# Reshaping a minibinder's interface with a pyrin domain protein

The target is a pyrin domain-containing protein from Euacanthomorphacea.

Target sequence: MSNSTREELLLRALKDLGDNELKEFKWYLQKSDVLERFPIIPKSRLDKADRPDTVDQMLQTYCENVLEVTKKVLRKLDRNDLVQILIDPNAEPEAGKSWND

Starting binder sequence: SNYLFFQANVGGVTMLIMLDKKTKTLWVGKKRGKSYELELSEEEVELMEKAMRKHGKLLKKALKKLAKRLKKAKDPQKAVEEAVKEVLEKVKQ

Co-folded model of the target and the binder:
């Protein structure tokens, strides 16, 4: 997967977060127990970051692992709907059945 | 595709199962809410894929039961693990 595609998927996910969810997203990026082996972006780079700025910081910090980090944080935000989009952006689940054929 | 998704509306919530066949990882939980991660053996991945493709009624029933258990669970991870094991046993029969 290209960096351009990762950038687009991340931005799409962050655009679907409300402002309070974005604050919480950036807060979880500071939590070593959530990030585990991944580095912590300095707080000063995130405090005033809008959604595109946050995408830029994450791409610079996590590189090819950016979507893995994003999924970890989105699960903490209880946004598994967005995790699903990151895994398969063209798939939409149908109620009561598997939709991956 | 290395990923399968199954969802069901049960008791006013949407439950979601995500299977990553490459990493043998399963996530089970609410689409908007908490989810729980399990590692599966190769055999368990095959059984779970079969369940997701051919046993939707079984999965919906299991998710309904699980959703109720999760409301009161002191150990929700264990509750999910037990629910998954039960489904796999029934599919194997």
């Amino acid at each position: 997967m290209s960096n351009s595609t990762r950038e687009e998927l991340l931005l799409r996910a962050l655009k679907d977060l409300g402002d309070n969810e974005l604050k919480e997203f950036k807060w979880y990026l500071q939590k070593s127990d959530v990030l585990e082996r991944f580095p912590i972006i300095p707080k000063s780079r995130l405090d005033k970051a809008d959604r595109p700025d946050t995408v830029d910081q994450m791409l610079q910090t996590y590189c090819e692992n950016v979507l893995e980090v994003t999924k970890k944080v989105l699960r903490k935000l209880d946004r598994n709907d967005l995790v699903q989009i990151l895994i398969d952006p063209n798939a939409e689940p149908e109620a009561g059945k598997s939709w991956n054929d | 595709s290395n990923y399968l998704f199954f969802q069901a509306n049960v008791g006013g919530v949407t439950m979601l199962i995500m299977l990553d066949k490459k990493t043998k990882t399963l996530w089970v939980g609410k689409k908007r809410g908490k989810s729980y991660e399990l590692e599966l053996s190769e055999e368990e991945v095959e059984l779970m894929e079969k369940a997701m493709r051919k046993h939707g009624k079984l999965l919906k029933k299991a998710l309904k039961k699980l959703a109720k258990r999760l409301k009161k669970a002191k150990d929700p991870q264990k509750a999910v693990e037990e629910a998954v094991k039960e489904v796999l046993e029934k599919v194997k029969q």

The structures and binding effects described here, however plausible, are computed predictions rather than measurements.

## The strands facing target Lys71, Arg75 and Ile87

The first mutant of the binder has glutamate in place of Tyr3, glutamine in place of Met18 and isoleucine in place of Ser35. It is a better predicted binder. Glu3 keeps tyrosine's contact with target Ile87 and adds a salt bridge to target Lys71. Where Met18 rested on target Val83, Gln18 meets Ile87 and hydrogen-bonds to target Arg75. Ile35 trades serine's hydrogen bond to target Asn80 for packing against Asn80 and Arg75, while binder Phe5 loses touch with Ile87. No single mutation can take the credit, and all three enter the parent sequence, the best design so far.

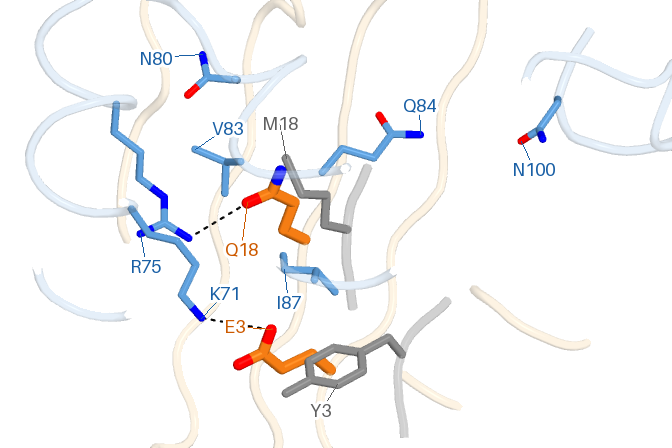
Glutamine in place of Met18 and glutamate in place of Tyr3, with old side chains gray, new ones orange, and target residues including Lys71, Arg75 and Ile87 blue. Dashes in these pictures mark polar contacts in a single prediction; some don't hold up in repeat predictions, and the text doesn't count them.

Next come tyrosine in place of Glu3, glutamate in place of Gln7 and isoleucine in place of Trp27. The modelled interaction gets much weaker. The binder cannot be placed reliably, so only the old contacts offer clues: Glu3 paired with target Lys71, Gln7 hydrogen-bonded to target Gln84, and Trp27 lay against target Arg75.

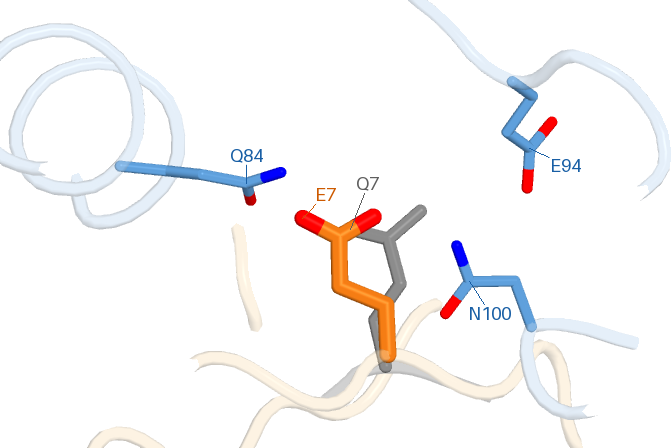
Glutamate in place of Gln7, overlaid on the parent pose near target Gln84, Glu94 and Asn100.

Leucine in place of both Gln18 and Lys30, with glutamate in place of Met52, makes a poorer predicted binder. Leu18 still touches target Ile87 but cannot hydrogen-bond to target Arg75. That loss is a plausible cause, since Leu30 keeps the backbone bond to target Asn80 and binder position 52, on a helix, has no lasting contact either way.

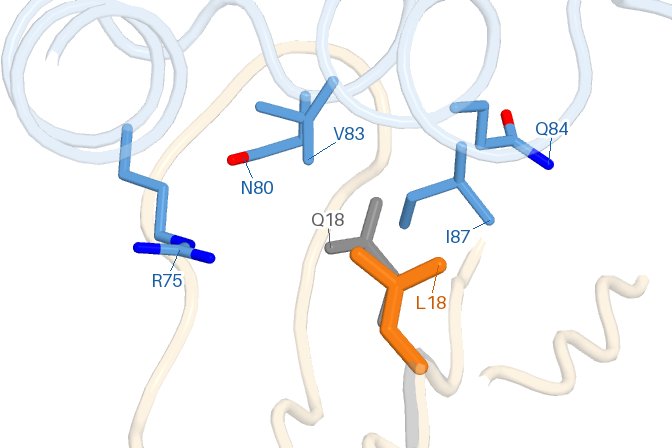
Leucine in place of Gln18, near target Arg75, Val83 and Ile87.

With methionine in place of Gln18, glutamate in place of Trp27 and arginine in place of Ile35, predicted binding is far weaker. No dependable complex emerges. All three replaced residues touched target Arg75, so disrupting its surroundings may be responsible.

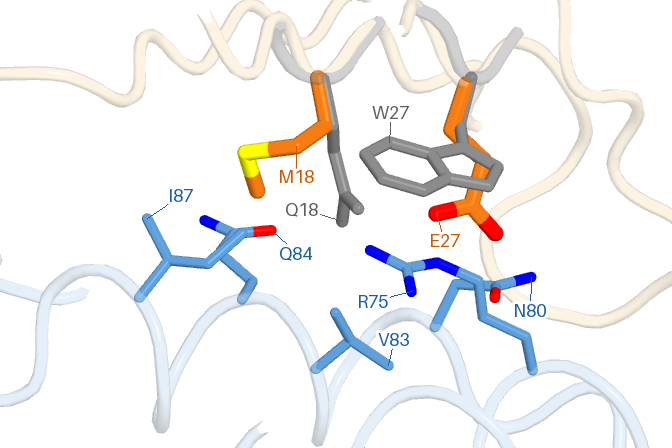
Methionine in place of Gln18 and glutamate in place of Trp27, overlaid on the parent pose near target Arg75, Asn80 and Ile87.

Another mutant combines arginine in place of Gln18, alanine in place of Gly33 and proline in place of Lys60. It is a much poorer predicted binder, and its position on the target is uncertain. Arg18 could repel target Arg75. Alanine could strain the loop where glycine's backbone bonded to target Asp78 and Asn80, and proline could disrupt the binder's second helix, although Lys60 had no regular target contact.

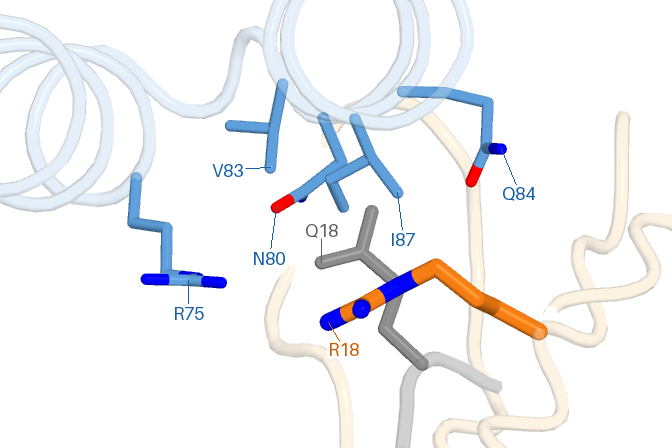
Arginine in place of Gln18, near target Arg75, Val83 and Ile87.

Valine in place of Glu3, on its own, weakens the modelled interaction. Contact with target Ile87 survives, but the salt bridge to target Lys71 goes. The binder also shifts, bringing its Phe5 against Ile87 and its Ala8 and Asn9 to target Trp99. These gains apparently fail to make up for the lost charge pair.

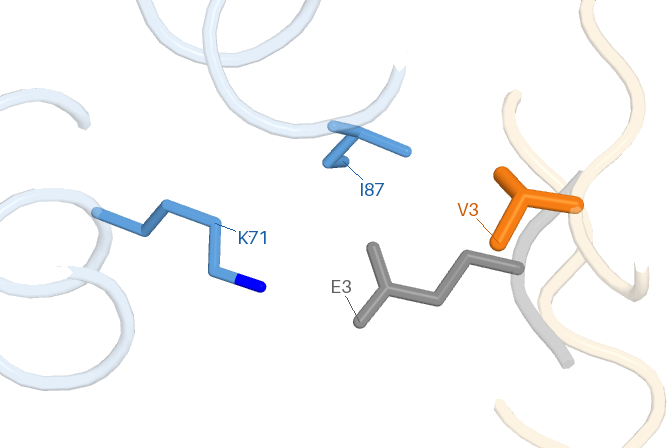
Valine in place of Glu3, beside target Lys71 and Ile87.

## The binder's Arg32 loop and first strand

Alanine in place of Arg32 yields a far poorer predicted binder. Arginine lay against target Arg79, despite their like charges, and formed a salt bridge with target Asp81. Alanine lacks the reach and charge to do this, which may be why no convincing complex forms.

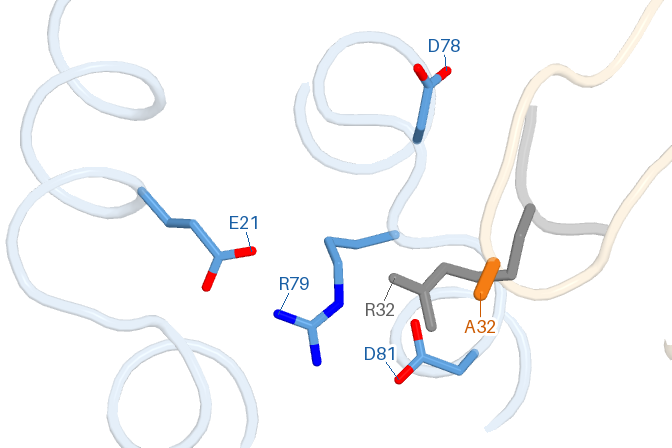
Alanine in place of Arg32, near target Asp78, Arg79 and Asp81.

Aspartate in place of Glu3, tryptophan in place of Phe6 and arginine in place of Asn9 together weaken predicted binding. Asp3 retains both target partners, Lys71 and Ile87. Trp6 reaches target Gly96 where Phe6 had no consistent partner, and binder position 9 stays unengaged. The binder moves, but the contacts do not explain the decline.

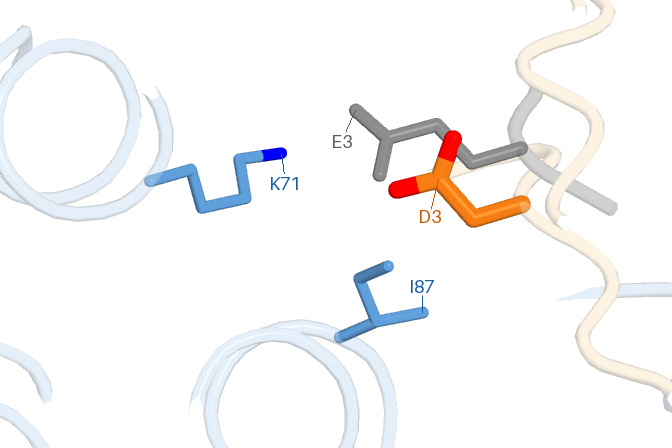
Aspartate in place of Glu3, beside target Lys71 and Ile87.

With methionine in place of Phe6, the modelled interaction gets weaker. Methionine gains a contact with target Trp99, so the cause is unclear. An extra contact does not guarantee an improvement.

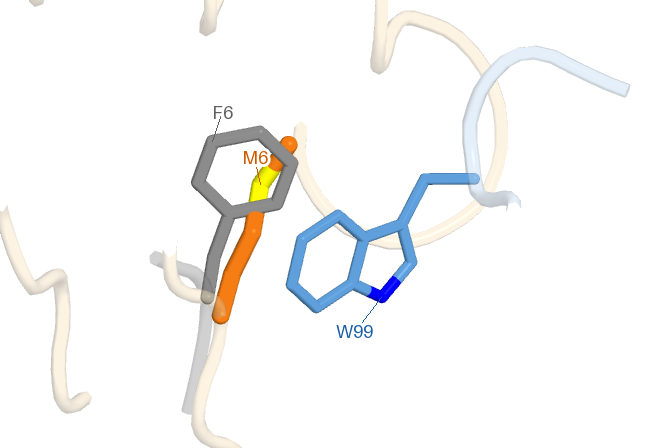
Methionine in place of Phe6, beside target Trp99.

Tyrosine in place of Phe5 gives a better predicted binder and joins the parent sequence. Phenylalanine touched target Gln84, while tyrosine also reaches target Asp88 and Ala91. Its hydroxyl-tipped ring probably suits this partly polar surface.

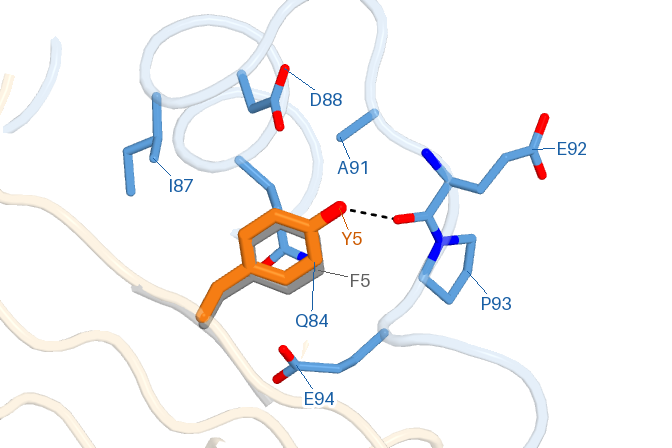
Tyrosine in place of Phe5, near target Gln84, Asp88 and Ala91.

The mutant with threonine in place of Arg32 is a poorer predicted binder. Threonine only grazes target Asp78 and Asp81, giving up the salt bridge and the packing against target Arg79. As with alanine, this suggests a need for a long, positive side chain.

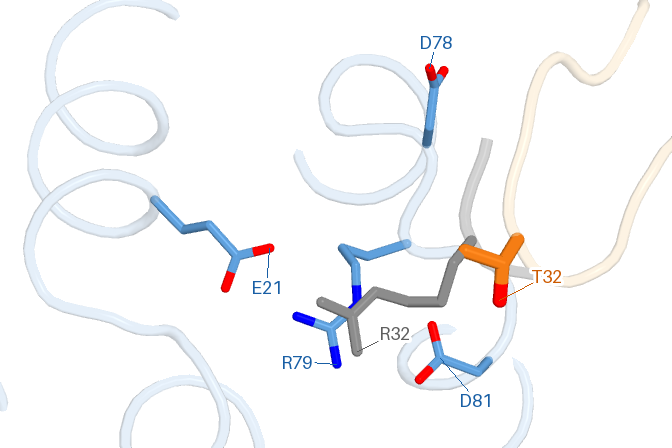
Threonine in place of Arg32, near target Asp78, Arg79 and Asp81.

## Around target Asp78, Asn80 and Gln84

Valine in place of Leu16, on the binder's second strand, strengthens the modelled interaction and is kept in the parent sequence. Leucine sat against target Asn80 and Gln84, whereas valine just brushes Asn80. Contacts alone do not explain the gain, though a smaller side chain might let its neighbours settle more comfortably.

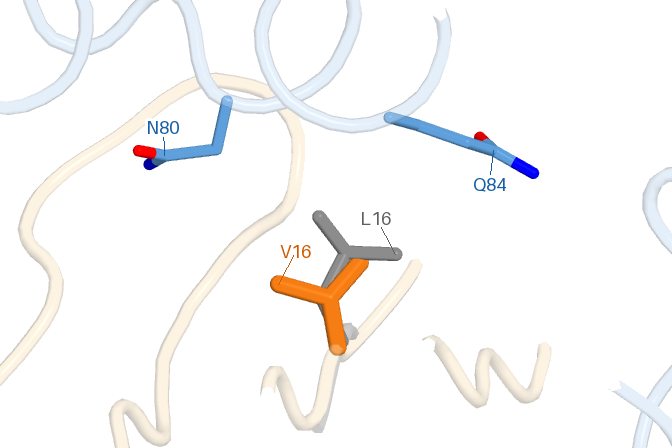
Valine in place of Leu16, beside target Asn80 and Gln84.

Serine in place of Lys34 leaves predicted binding about the same, so the parent sequence keeps lysine. This loop residue formed a salt bridge with target Asp78 in the starting design, but now either side chain only skims it, presumably leaving little to lose.

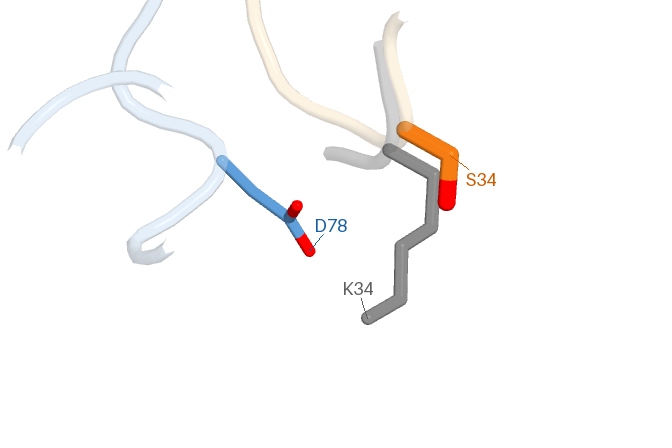
Serine in place of Lys34, beside target Asp78.

Lysine in place of Ser1, asparagine in place of Lys31 and isoleucine in place of Arg53 make little difference to the modelled interaction and are not retained. Asn31 preserves the backbone hydrogen bonds to target Asn80 and Asp81. Binder position 1 exchanges target Asn100 and Asp101 for a faint touch on target Asp88, and position 53 leaves target Trp99 for a glancing contact with target Lys97.

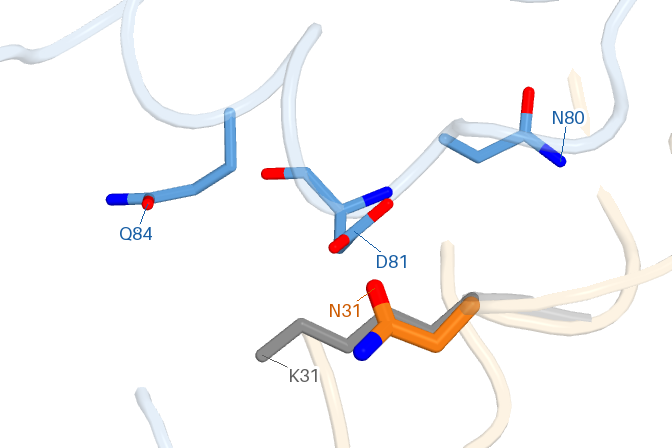
Asparagine in place of Lys31, near target Asn80, Asp81 and Gln84.

Leucine in place of Ser1, glutamine in place of Tyr5 and aspartate in place of Arg32 produce a much poorer predicted binder. Its placement is unresolved. Asp32 would plausibly repel target Asp81, and removing the ring that lay on target Gln84 and Ile87, or serine's contacts with the target's tail, may add to the cost.

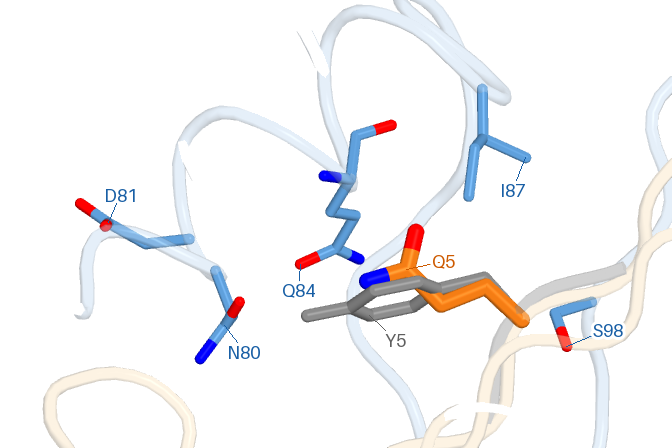
Glutamine in place of Tyr5, overlaid on the parent pose near target Gln84 and Ile87.

With methionine in place of Lys31, predicted binding is essentially unchanged, and the parent sequence stays as it is. The binder shifts, and its Met31 and Gln18 both gain contact with target Gln84. The backbone bonds to target Asn80 and Asp81 persist, suggesting that they matter more here than the side chain.

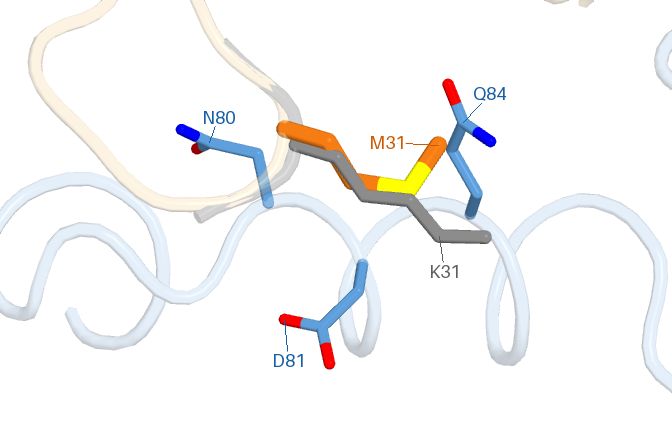
Methionine in place of Lys31, near target Asn80, Asp81 and Gln84.

Aspartate in place of Ile35 makes the modelled interaction far weaker. It still meets target Arg75 and Asn80 and even adds a salt bridge to Arg75, while binder Gln18 loses contact with target Val83. These changes hardly explain so large a drop. Perhaps stripping water from the carboxylate costs more than the salt bridge returns.

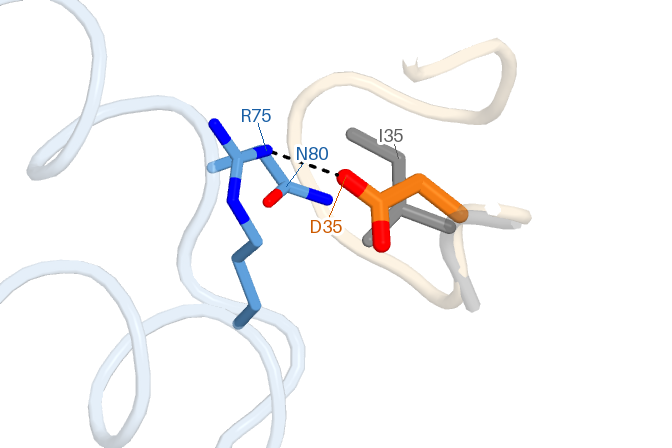
Aspartate in place of Ile35, beside target Arg75 and Asn80.

## The interface as a whole

The best design carries Glu3, Tyr5, Val16, Gln18 and Ile35. It is a far better predicted binder than the starting design, with a confidently modelled interface.

Final binder sequence: SNELYFQANVGGVTMVIQLDKKTKTLWVGKKRGKIYELELSEEEVELMEKAMRKHGKLLKKALKKLAKRLKKAKDPQKAVEEAVKEVLEKVKQ

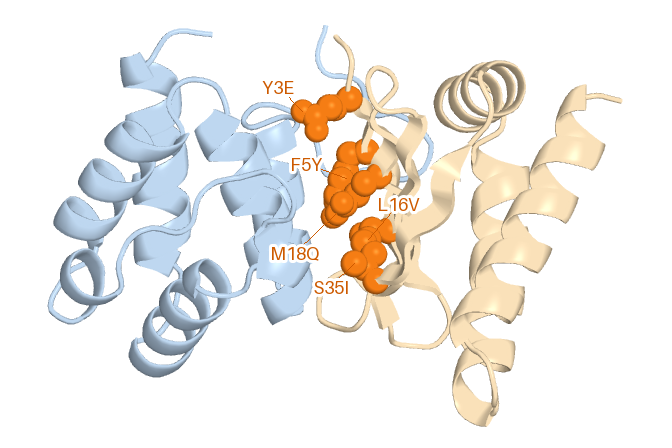
The final complex, with the target pale blue, the binder pale orange and side chains that differ from the start as orange spheres.

On the binder's strands, the predictions favor glutamate at position 3 to pair with target Lys71, tyrosine at 5 against target Gln84 and Ile87, and a compact valine at 16. Around target Arg75 they favor the binder's hydrogen-bonding Gln18, aromatic Trp27 and hydrophobic Ile35, although positions 18 and 27 never change in isolation.

In the binder's loop, they favor a long, positive arginine at 32 for target Asp81, flanked by backbone hydrogen bonds from positions 30, 31 and 33. Glycine is the cautious choice at 33, while 31 and 34 tolerate the replacements tried. The changes they most clearly disfavor are a short side chain at 32, removal of the negative charge at 3, methionine at 6 and aspartate at 35, even when a new contact comes with the mutation.